Engineer: The target is an ABM domain-containing protein from Gammaproteobacteria: MIIVHGTFPIRSEVRDDAISLMREMVMASRSEHGCVSYEFYVGLTDPNTLLLFQEWESVEALQGHYETDHMEDFLKALPEVLDGEISTRRYEVCSSQDDELDEEDDLMAPPSTPERKDRIIH

The starting nanobody, numbered sequentially along its chain, is: QVQLQESGGGLVQPGGSLRLSCAASGSISDVILIGWYRQAPGKQREPVAISFTGDSEWYAEPVKGRFTISRDNAQNKVYLQMNSLKPEDTAVYYCWLHDLLRADQSWGQGTQVTVSS

Folding the sequences together gives this model.
């Protein structure tokens, strides 16, 4: 499984347009084959920096994502709302997702609050 | 993997022009993000101009209307045309690309641009 996250600094004067663009990208990307999760988040201390968090089943699925028409449309519109360069990081999950065991072994929280291992504290 | 080499820097008077060139060691036709950063003495490296896929471009506010980025995918080159240069544009200019698929960046070694009377 491939995890990708990235930050998008957006211009405050076009924030509504940027959010609309990101929503369209989320909806289109979630329908793709091999997309496990895809969402933009607003920073608590910098509401004009958006975090994109995405999970893909394989490198091939992620490659397909960059070849879609909605990716092309997104990248054409993106420069008009950006206030800087995007940054990204990619992680390959070597075994924890592929070795999924009993959920008790995977839980970071007490047994009374079973959650997926998609919560990250930065 | 892809190696980048800048050229075209030098000394120029205020109001002058320079054209920076960046040669890539491999194909850039599939590279989504390629462009230019700069670093002035004692400052952090900052983005200047970024070419997105095809015909989309981003410019930092201080250079909008003065700088123009372009690609030549057939020759694996990217250019930065710098017009109406100011002393504040004095920096080392770096060619840069961001492989979004690998989340990986490549940097050139830099070319000095000095704007001084």
């Amino acid at each position: 499984m491939i995890i990708v996250h990235g930050t998008f600094p957006i211009r405050s004067e076009v924030r509504d347009d940027a959010i609309s663009l990101m929503r369209e990208m989320v909806m289109a990307s979630r329908s793709e084959h091999g997309c496990v999760s895809y969402e933009f988040y607003v920073g608590l201390t910098d509401p004009n920096t958006l975090l994109l968090f995405q999970e893909w089943e394989s490198v091939e699925a992620l490659q397909g994502h960059y070849e879609t028409d909605h990716m092309e449309d997104f990248l054409k519109a993106l420069p008009e709302v950006l206030d800087g360069e995007i940054s990204t990081r990619r992680y390959e999950v070597c075994s924890s997702q592929d070795d999924e065991l009993d959920e008790e072994d995977d839980l970071m929280a007490p047994p009374s609050t079973p959650e997926r291992k998609d919560r990250i504290i930065h | 993997q892809v190696q980048l080499q800048e050229s075209g820097g030098g000394l120029v008077q205020p109001g002058g022009s320079l054209r920076l060139s960046c040669a890539a060691s491999g194909s850039i036709s599939d590279v989504i993000l390629i462009g230019w950063y700069r670093q002035a003495p004692g400052k952090q490296r900052e983005p200047v101009a970024i070419s997105f896929t095809g015909d989309s471009e981003w410019y930092a506010e201080p250079v909008k209307g003065r700088f123009t980025i372009s690609r030549d995918n057939a020759q694996n080159k990217v250019y930065l045309q710098m017009n109406s240069l100011k002393p504040e544009d004095t920096a080392v200019y770096y060619c840069w690309l961001h492989d979004l698929l690998r989340a990986d960046q490549s940097w050139g070694q830099g070319t000095q641009v000095t704007v001084s009377s």

Analyst: Every structure and binding outcome here is computed, not measured.

Engineer: What does V31Y/R102A do to predicted affinity for the target?

Analyst: It raises it, and this mutant becomes the incumbent. In the binder's CDR1, Val31 has no steady contact, whereas Tyr31 rests against the target's helical Tyr66, which the binder's Ile32 stops touching. In CDR3, Arg102 and Ala102 both only graze the target's Arg90. The binder's His98 also gains a hydrogen bond to the backbone of target Ile86. Aromatic packing may help, as may removing a positive charge near Arg90, but the two effects can't be separated.

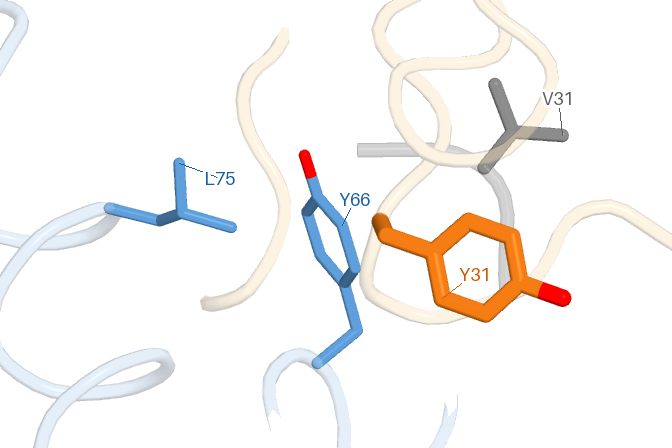
V31Y near target Tyr66 and Leu75, with the old binder laid onto the new pose, the old side chain in gray, the new one in orange and target residues in blue. Throughout, dashed lines are the polar contacts of just the one model drawn; a bond that most other predictions lack is treated as absent in the text.

Engineer: Does L33Y/L100P make the binder stickier in the predictions?

Analyst: No, far less sticky, with no reliable bound arrangement. The incumbent's Leu33, in CDR1, only brushes target Ile86, while its Leu100, in CDR3, lies against target Tyr66 and forms a backbone hydrogen bond with it. Proline restricts the backbone and lacks an amide hydrogen, and tyrosine adds bulk, so either could be responsible.

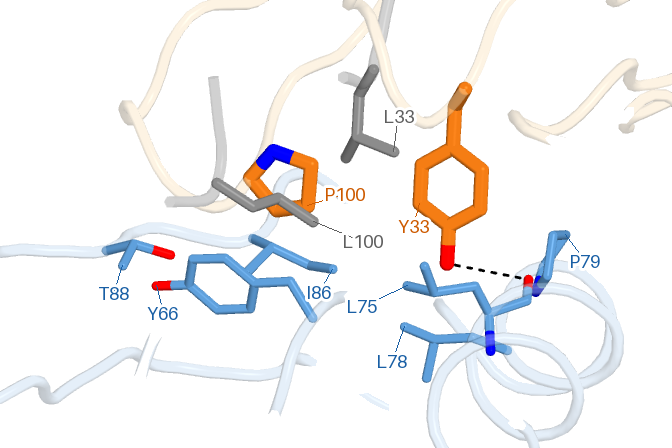
L33Y/L100P, with target residues including Tyr66, Leu75, Ile86 and Thr88.

Engineer: With L100I, would the binder be expected to hold on more firmly?

Analyst: No, much less firmly, and the model can't place it with confidence. Isoleucine is as hydrophobic as leucine but branches right beside the backbone. I infer that the binder's contact and backbone hydrogen bond with target Tyr66 depend on shape and local conformation, beyond simple greasiness.

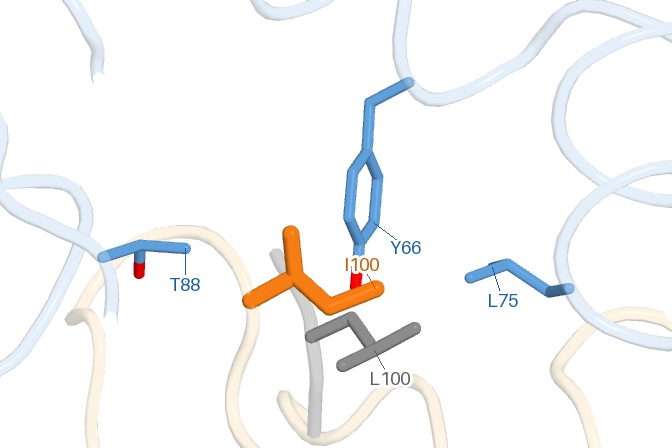
L100I, with target Tyr66, Leu75 and Thr88.

Engineer: Up, down or flat: where does S56R/A103V send predicted binding?

Analyst: Sharply down, leaving no trustworthy pose. The binder's Ser56, in CDR2, normally hydrogen-bonds to the backbone of target Leu75 and Lys76 and touches Lys76 and Pro79. Its Ala103, in CDR3, sits against the target strand at Thr88, Arg89 and Arg90. Arginine would bring a long, positive side chain near Lys76, and valine might crowd the strand, but neither can be singled out.

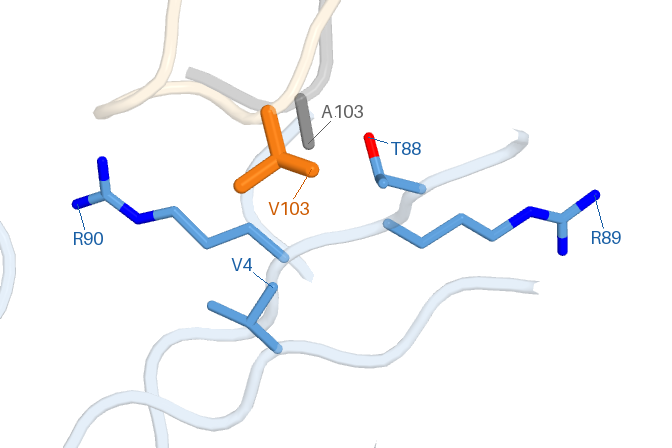
A103V, with target Val4, Thr88, Arg89 and Arg90.

Engineer: True or false: F52S is predicted to weaken binding.

Analyst: True, and by a lot, with no dependable complex emerging. The binder's Phe52, in CDR2, covers a hydrophobic patch formed by target Leu78 and Pro79 in a helix and Leu82 and Ile86 in the following loop. Small, polar serine presumably leaves that patch unfilled.

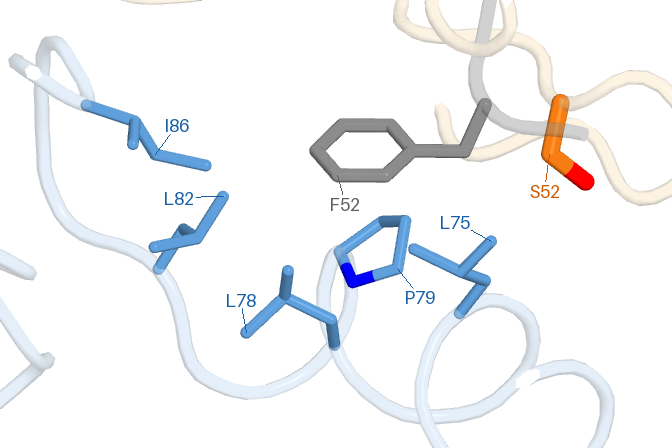
F52S, with target Leu75, Leu78, Pro79, Leu82 and Ile86.

Engineer: Does E57I/L101H favor or disfavor binding in the model?

Analyst: It strongly disfavors it. The binder's position 57, in CDR2, only skims target Pro79 with either side chain. In CDR3, His101 keeps the contacts Leu101 makes with target Gln63 and Tyr66, and the backbone hydrogen bond to Arg90, but loses Leu62. Hydrogen bonds from binder Ser56 to the target's Leu75 backbone and from binder His98 to its Ile86 backbone also disappear. Polar histidine may suit Leu62 poorly, though the other substitution could contribute.

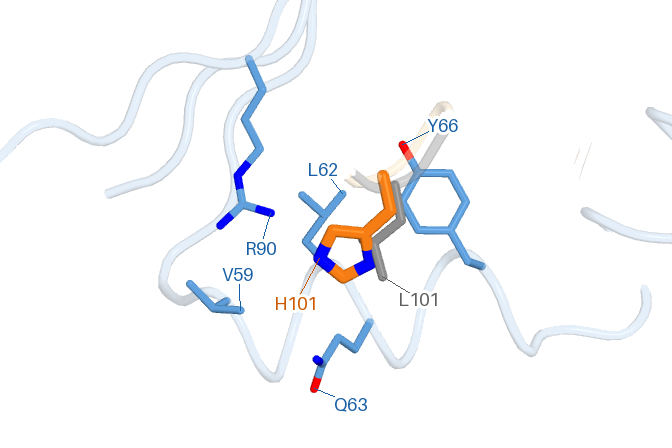
L101H, with target Val59, Leu62, Gln63, Tyr66 and Arg90.

Engineer: What is F52W expected to do to affinity?

Analyst: Reduce it greatly. The binder's Trp52 still meets target Pro79 and Leu82, but picks up Leu75 while giving up Leu78 and Ile86. The bond from binder His98 to the target's Ile86 backbone goes too. With serine also faring badly, the patch seems to need a particular fit, which the larger ring doesn't provide.

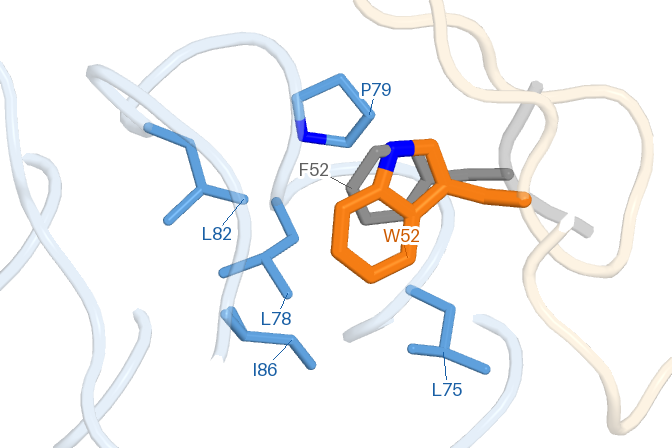
F52W, with target Leu75, Leu78, Pro79, Leu82 and Ile86.

Engineer: Is the binder modelled as stickier with A103K?

Analyst: No, much less sticky, and its placement becomes uncertain. The binder's Ala103 tucks against target Thr88, Arg89 and Arg90. Lysine is long and would put a positive charge beside those arginines, so crowding and repulsion are both plausible.

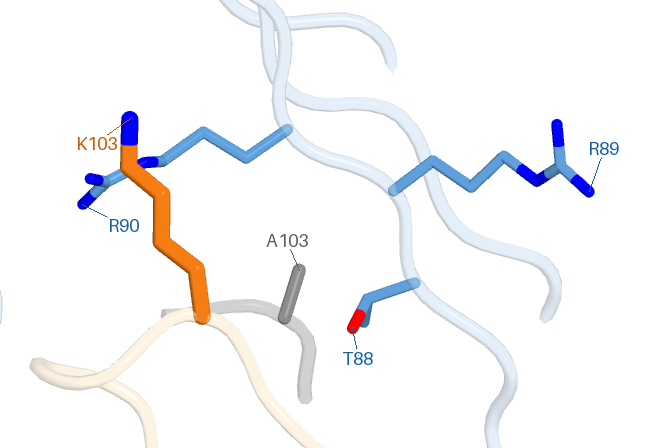
A103K, with the mutant laid onto the earlier design's pose beside target Thr88, Arg89 and Arg90.

Engineer: Would T53Q give a firmer predicted hold?

Analyst: Yes, firmer, and it joins V31Y/R102A in the new incumbent. In the binder's CDR2, Thr53 touches target Leu75, while the longer Gln53 keeps that contact and reaches Glu72 on the same helix. The extra coverage apparently outweighs the loss of the hydrogen bond from binder Ser56 to the target's Leu75 backbone.

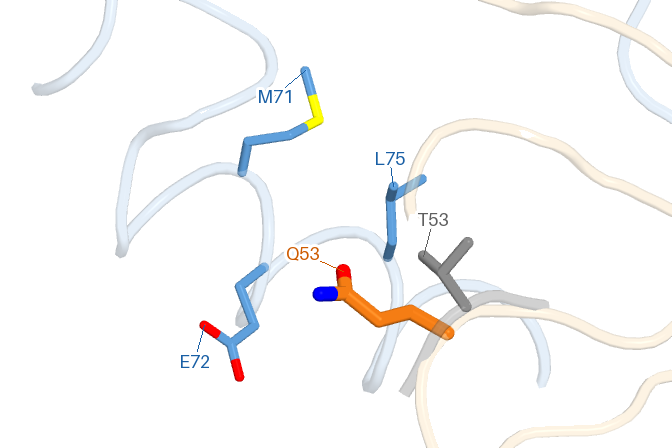
T53Q, with target Met71, Glu72 and Leu75.

Engineer: Is computed binding up, down or flat with F52R/L101Y?

Analyst: Far down, with no credible docked structure. Arginine replaces the binder's Phe52, putting a charge at the hydrophobic patch of target Leu78, Pro79 and Leu82. Tyrosine adds bulk where the binder's Leu101 fits among target Leu62, Gln63 and Tyr66. The earlier losses at position 52 make arginine a suspect, but they don't clear the tyrosine.

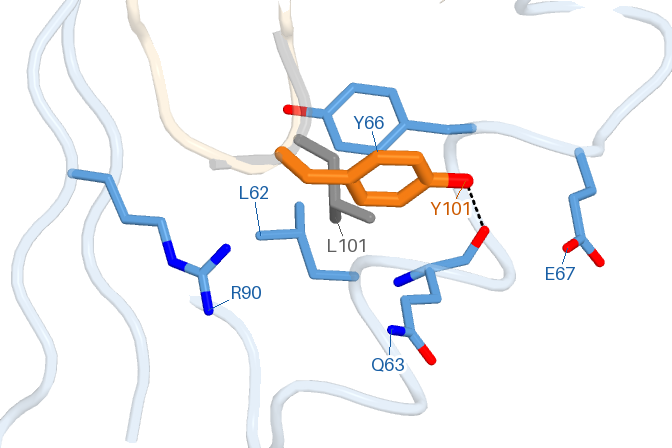
L101Y, with target Leu62, Gln63, Tyr66, Glu67 and Arg90.

Engineer: True or false: S56V/E57T makes a weaker binder in the model.

Analyst: True, much weaker, and the pose shifts. The binder's Val56 lacks serine's hydrogen bond to the target's Lys76 backbone and touches Glu72 and Lys76 instead of Lys76 and Pro79. Its Thr57 has no steady partner. Binder Tyr31 gains contacts with target Gln63 and Glu67, hydrogen-bonding to the latter. However, binder Phe52 leaves target Leu78 and Pro79, and the framework's Tyr37 loses its hydrogen bond to target Glu85. The new contacts don't seem to compensate.

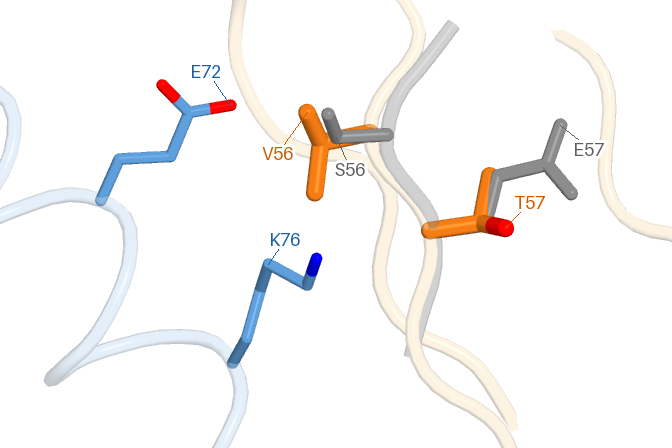
S56V/E57T near target Glu72 and Lys76, with the old binder laid onto the new pose.

Engineer: Do the predictions favor or disfavor S56V/H98L?

Analyst: They disfavor it. The binder's Val56 stays against target Lys76 and Pro79, but without the hydrogen bond to the Lys76 backbone. In CDR3, His98 touches target Ser87 and Thr88 and hydrogen-bonds to Thr88, whereas Leu98 keeps only the Thr88 contact. Both substitutions remove a polar link, so the blame can't be apportioned.

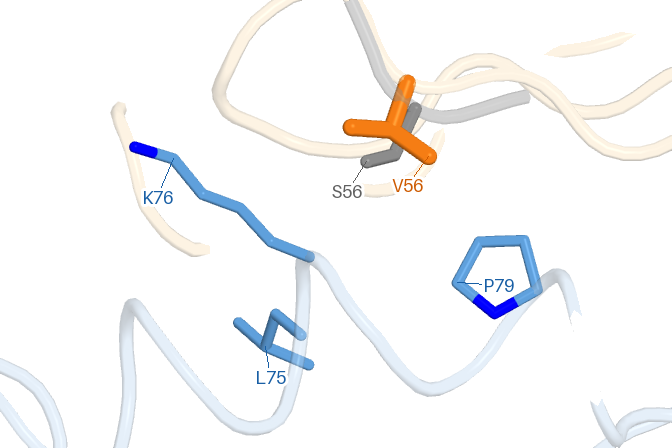
S56V, with target Leu75, Lys76 and Pro79.

Engineer: What does E57T alone do to predicted affinity?

Analyst: It leaves it about the same, so the incumbent stays. Glutamate and threonine at binder position 57 both make only glancing contact with target Pro79, which suggests this side chain contributes little. That points toward valine as the main trouble in S56V/E57T.

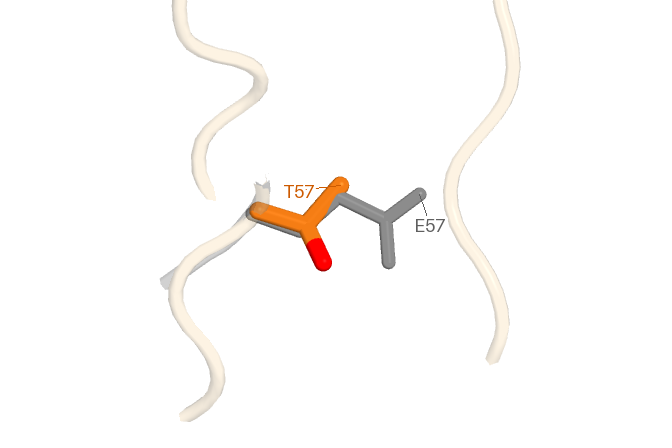
E57T, with no target residue close enough to be drawn.

Engineer: Is S56V by itself expected to make the binder stickier?

Analyst: No, far less sticky. The binder's Val56 retains target Pro79 but loses both the contact with Lys76 and the hydrogen bond to its backbone. That bond is missing from every Val56 mutant, so serine's small size and hydroxyl probably matter. The contacts don't explain why the loss is milder alongside H98L.

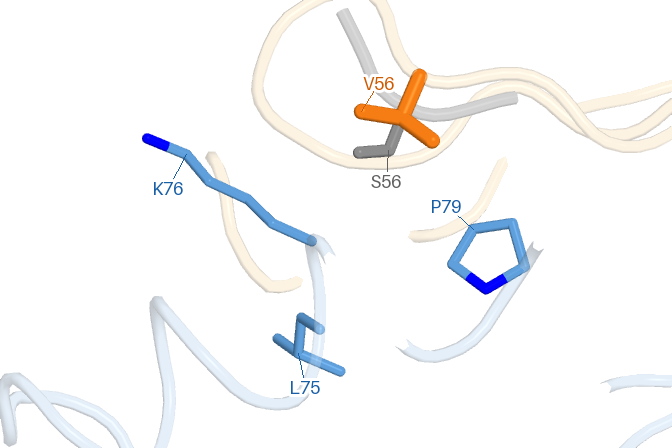
S56V, with target Leu75, Lys76 and Pro79.

Engineer: Would the modelled grip be firmer with A103S?

Analyst: No, about as firm as before, and the incumbent keeps alanine. The binder's Ser103 preserves the contacts with target Thr88, Arg89 and Arg90 and adds a hydrogen bond to Thr88. That bond may only repay the cost of taking a hydroxyl away from water. Set beside lysine, this suggests that staying small is what counts here.

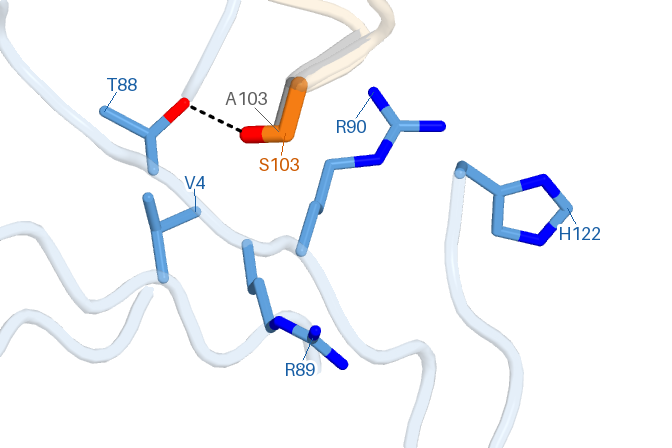
A103S, with target residues including Thr88, Arg89 and Arg90.

Engineer: Up, down or flat for predicted binding with F52L?

Analyst: Steeply down. The binder's Leu52 meets target Leu75 and Lys76 in place of Leu78, Pro79 and Leu82. Binder Gln53 also loses target Glu72, and binder Trp58 loses its contact with target Leu82 and its hydrogen bond to that residue's backbone. Hydrophobicity alone appears insufficient, and phenylalanine's size and flat ring may help seat the rest of CDR2.

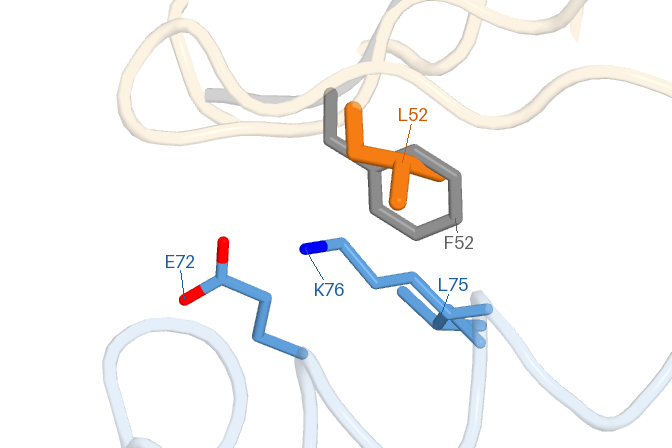
F52L near target Glu72, Leu75 and Lys76, with the old binder laid onto the new pose.

Engineer: Which design comes out best overall?

Analyst: V31Y/T53Q/R102A, which is predicted to bind far better than the starting nanobody, with a confidently modelled interface. Its sequence is: QVQLQESGGGLVQPGGSLRLSCAASGSISDYILIGWYRQAPGKQREPVAISFQGDSEWYAEPVKGRFTISRDNAQNKVYLQMNSLKPEDTAVYYCWLHDLLAADQSWGQGTQVTVSS

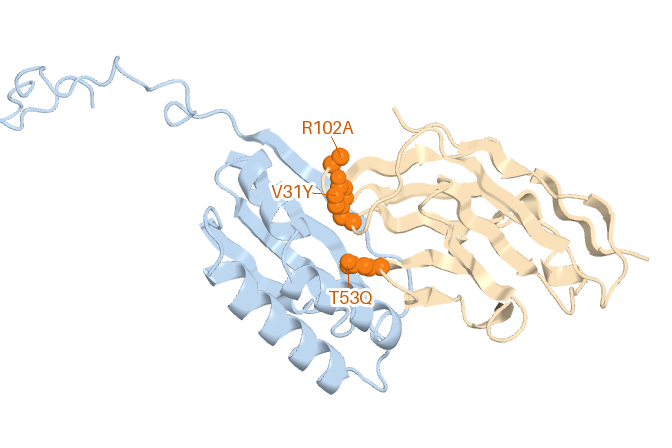
The whole final complex, with the target in pale blue, the binder in pale orange and the side chains that differ from the start as orange spheres.

Engineer: So what does this target want from a binder?

Analyst: The predictions favor closely fitted hydrophobic side chains supported by hydrogen bonds. In CDR2, that means Phe52 on the target's Leu78, Pro79 and Leu82, a small, polar Ser56 at the target's Lys76 backbone, and Gln53 reaching target Glu72 and Leu75. Binder position 57 tolerates threonine as well as glutamate.

In CDR3, they favor Leu100 against target Tyr66, and alanine or serine at 103 against the target strand from Thr88 to Arg90. Binder Leu101 by target Leu62, and binder His98 by target Thr88, look worth keeping, though neither is changed alone. Likewise, the binder's Tyr31, on target Tyr66, is supported only together with Ala102. Binder Trp58 by target Leu82, and binder Tyr37, Ile50 and Trp96 around target Glu85, complete the modelled interface but are untested.

The predictions argue against a long, positive side chain at binder position 103 and against trading away the serine at 56. They also warn against assuming that hydrophobic residues are interchangeable, since L100I, F52L and F52W all bring large computed losses.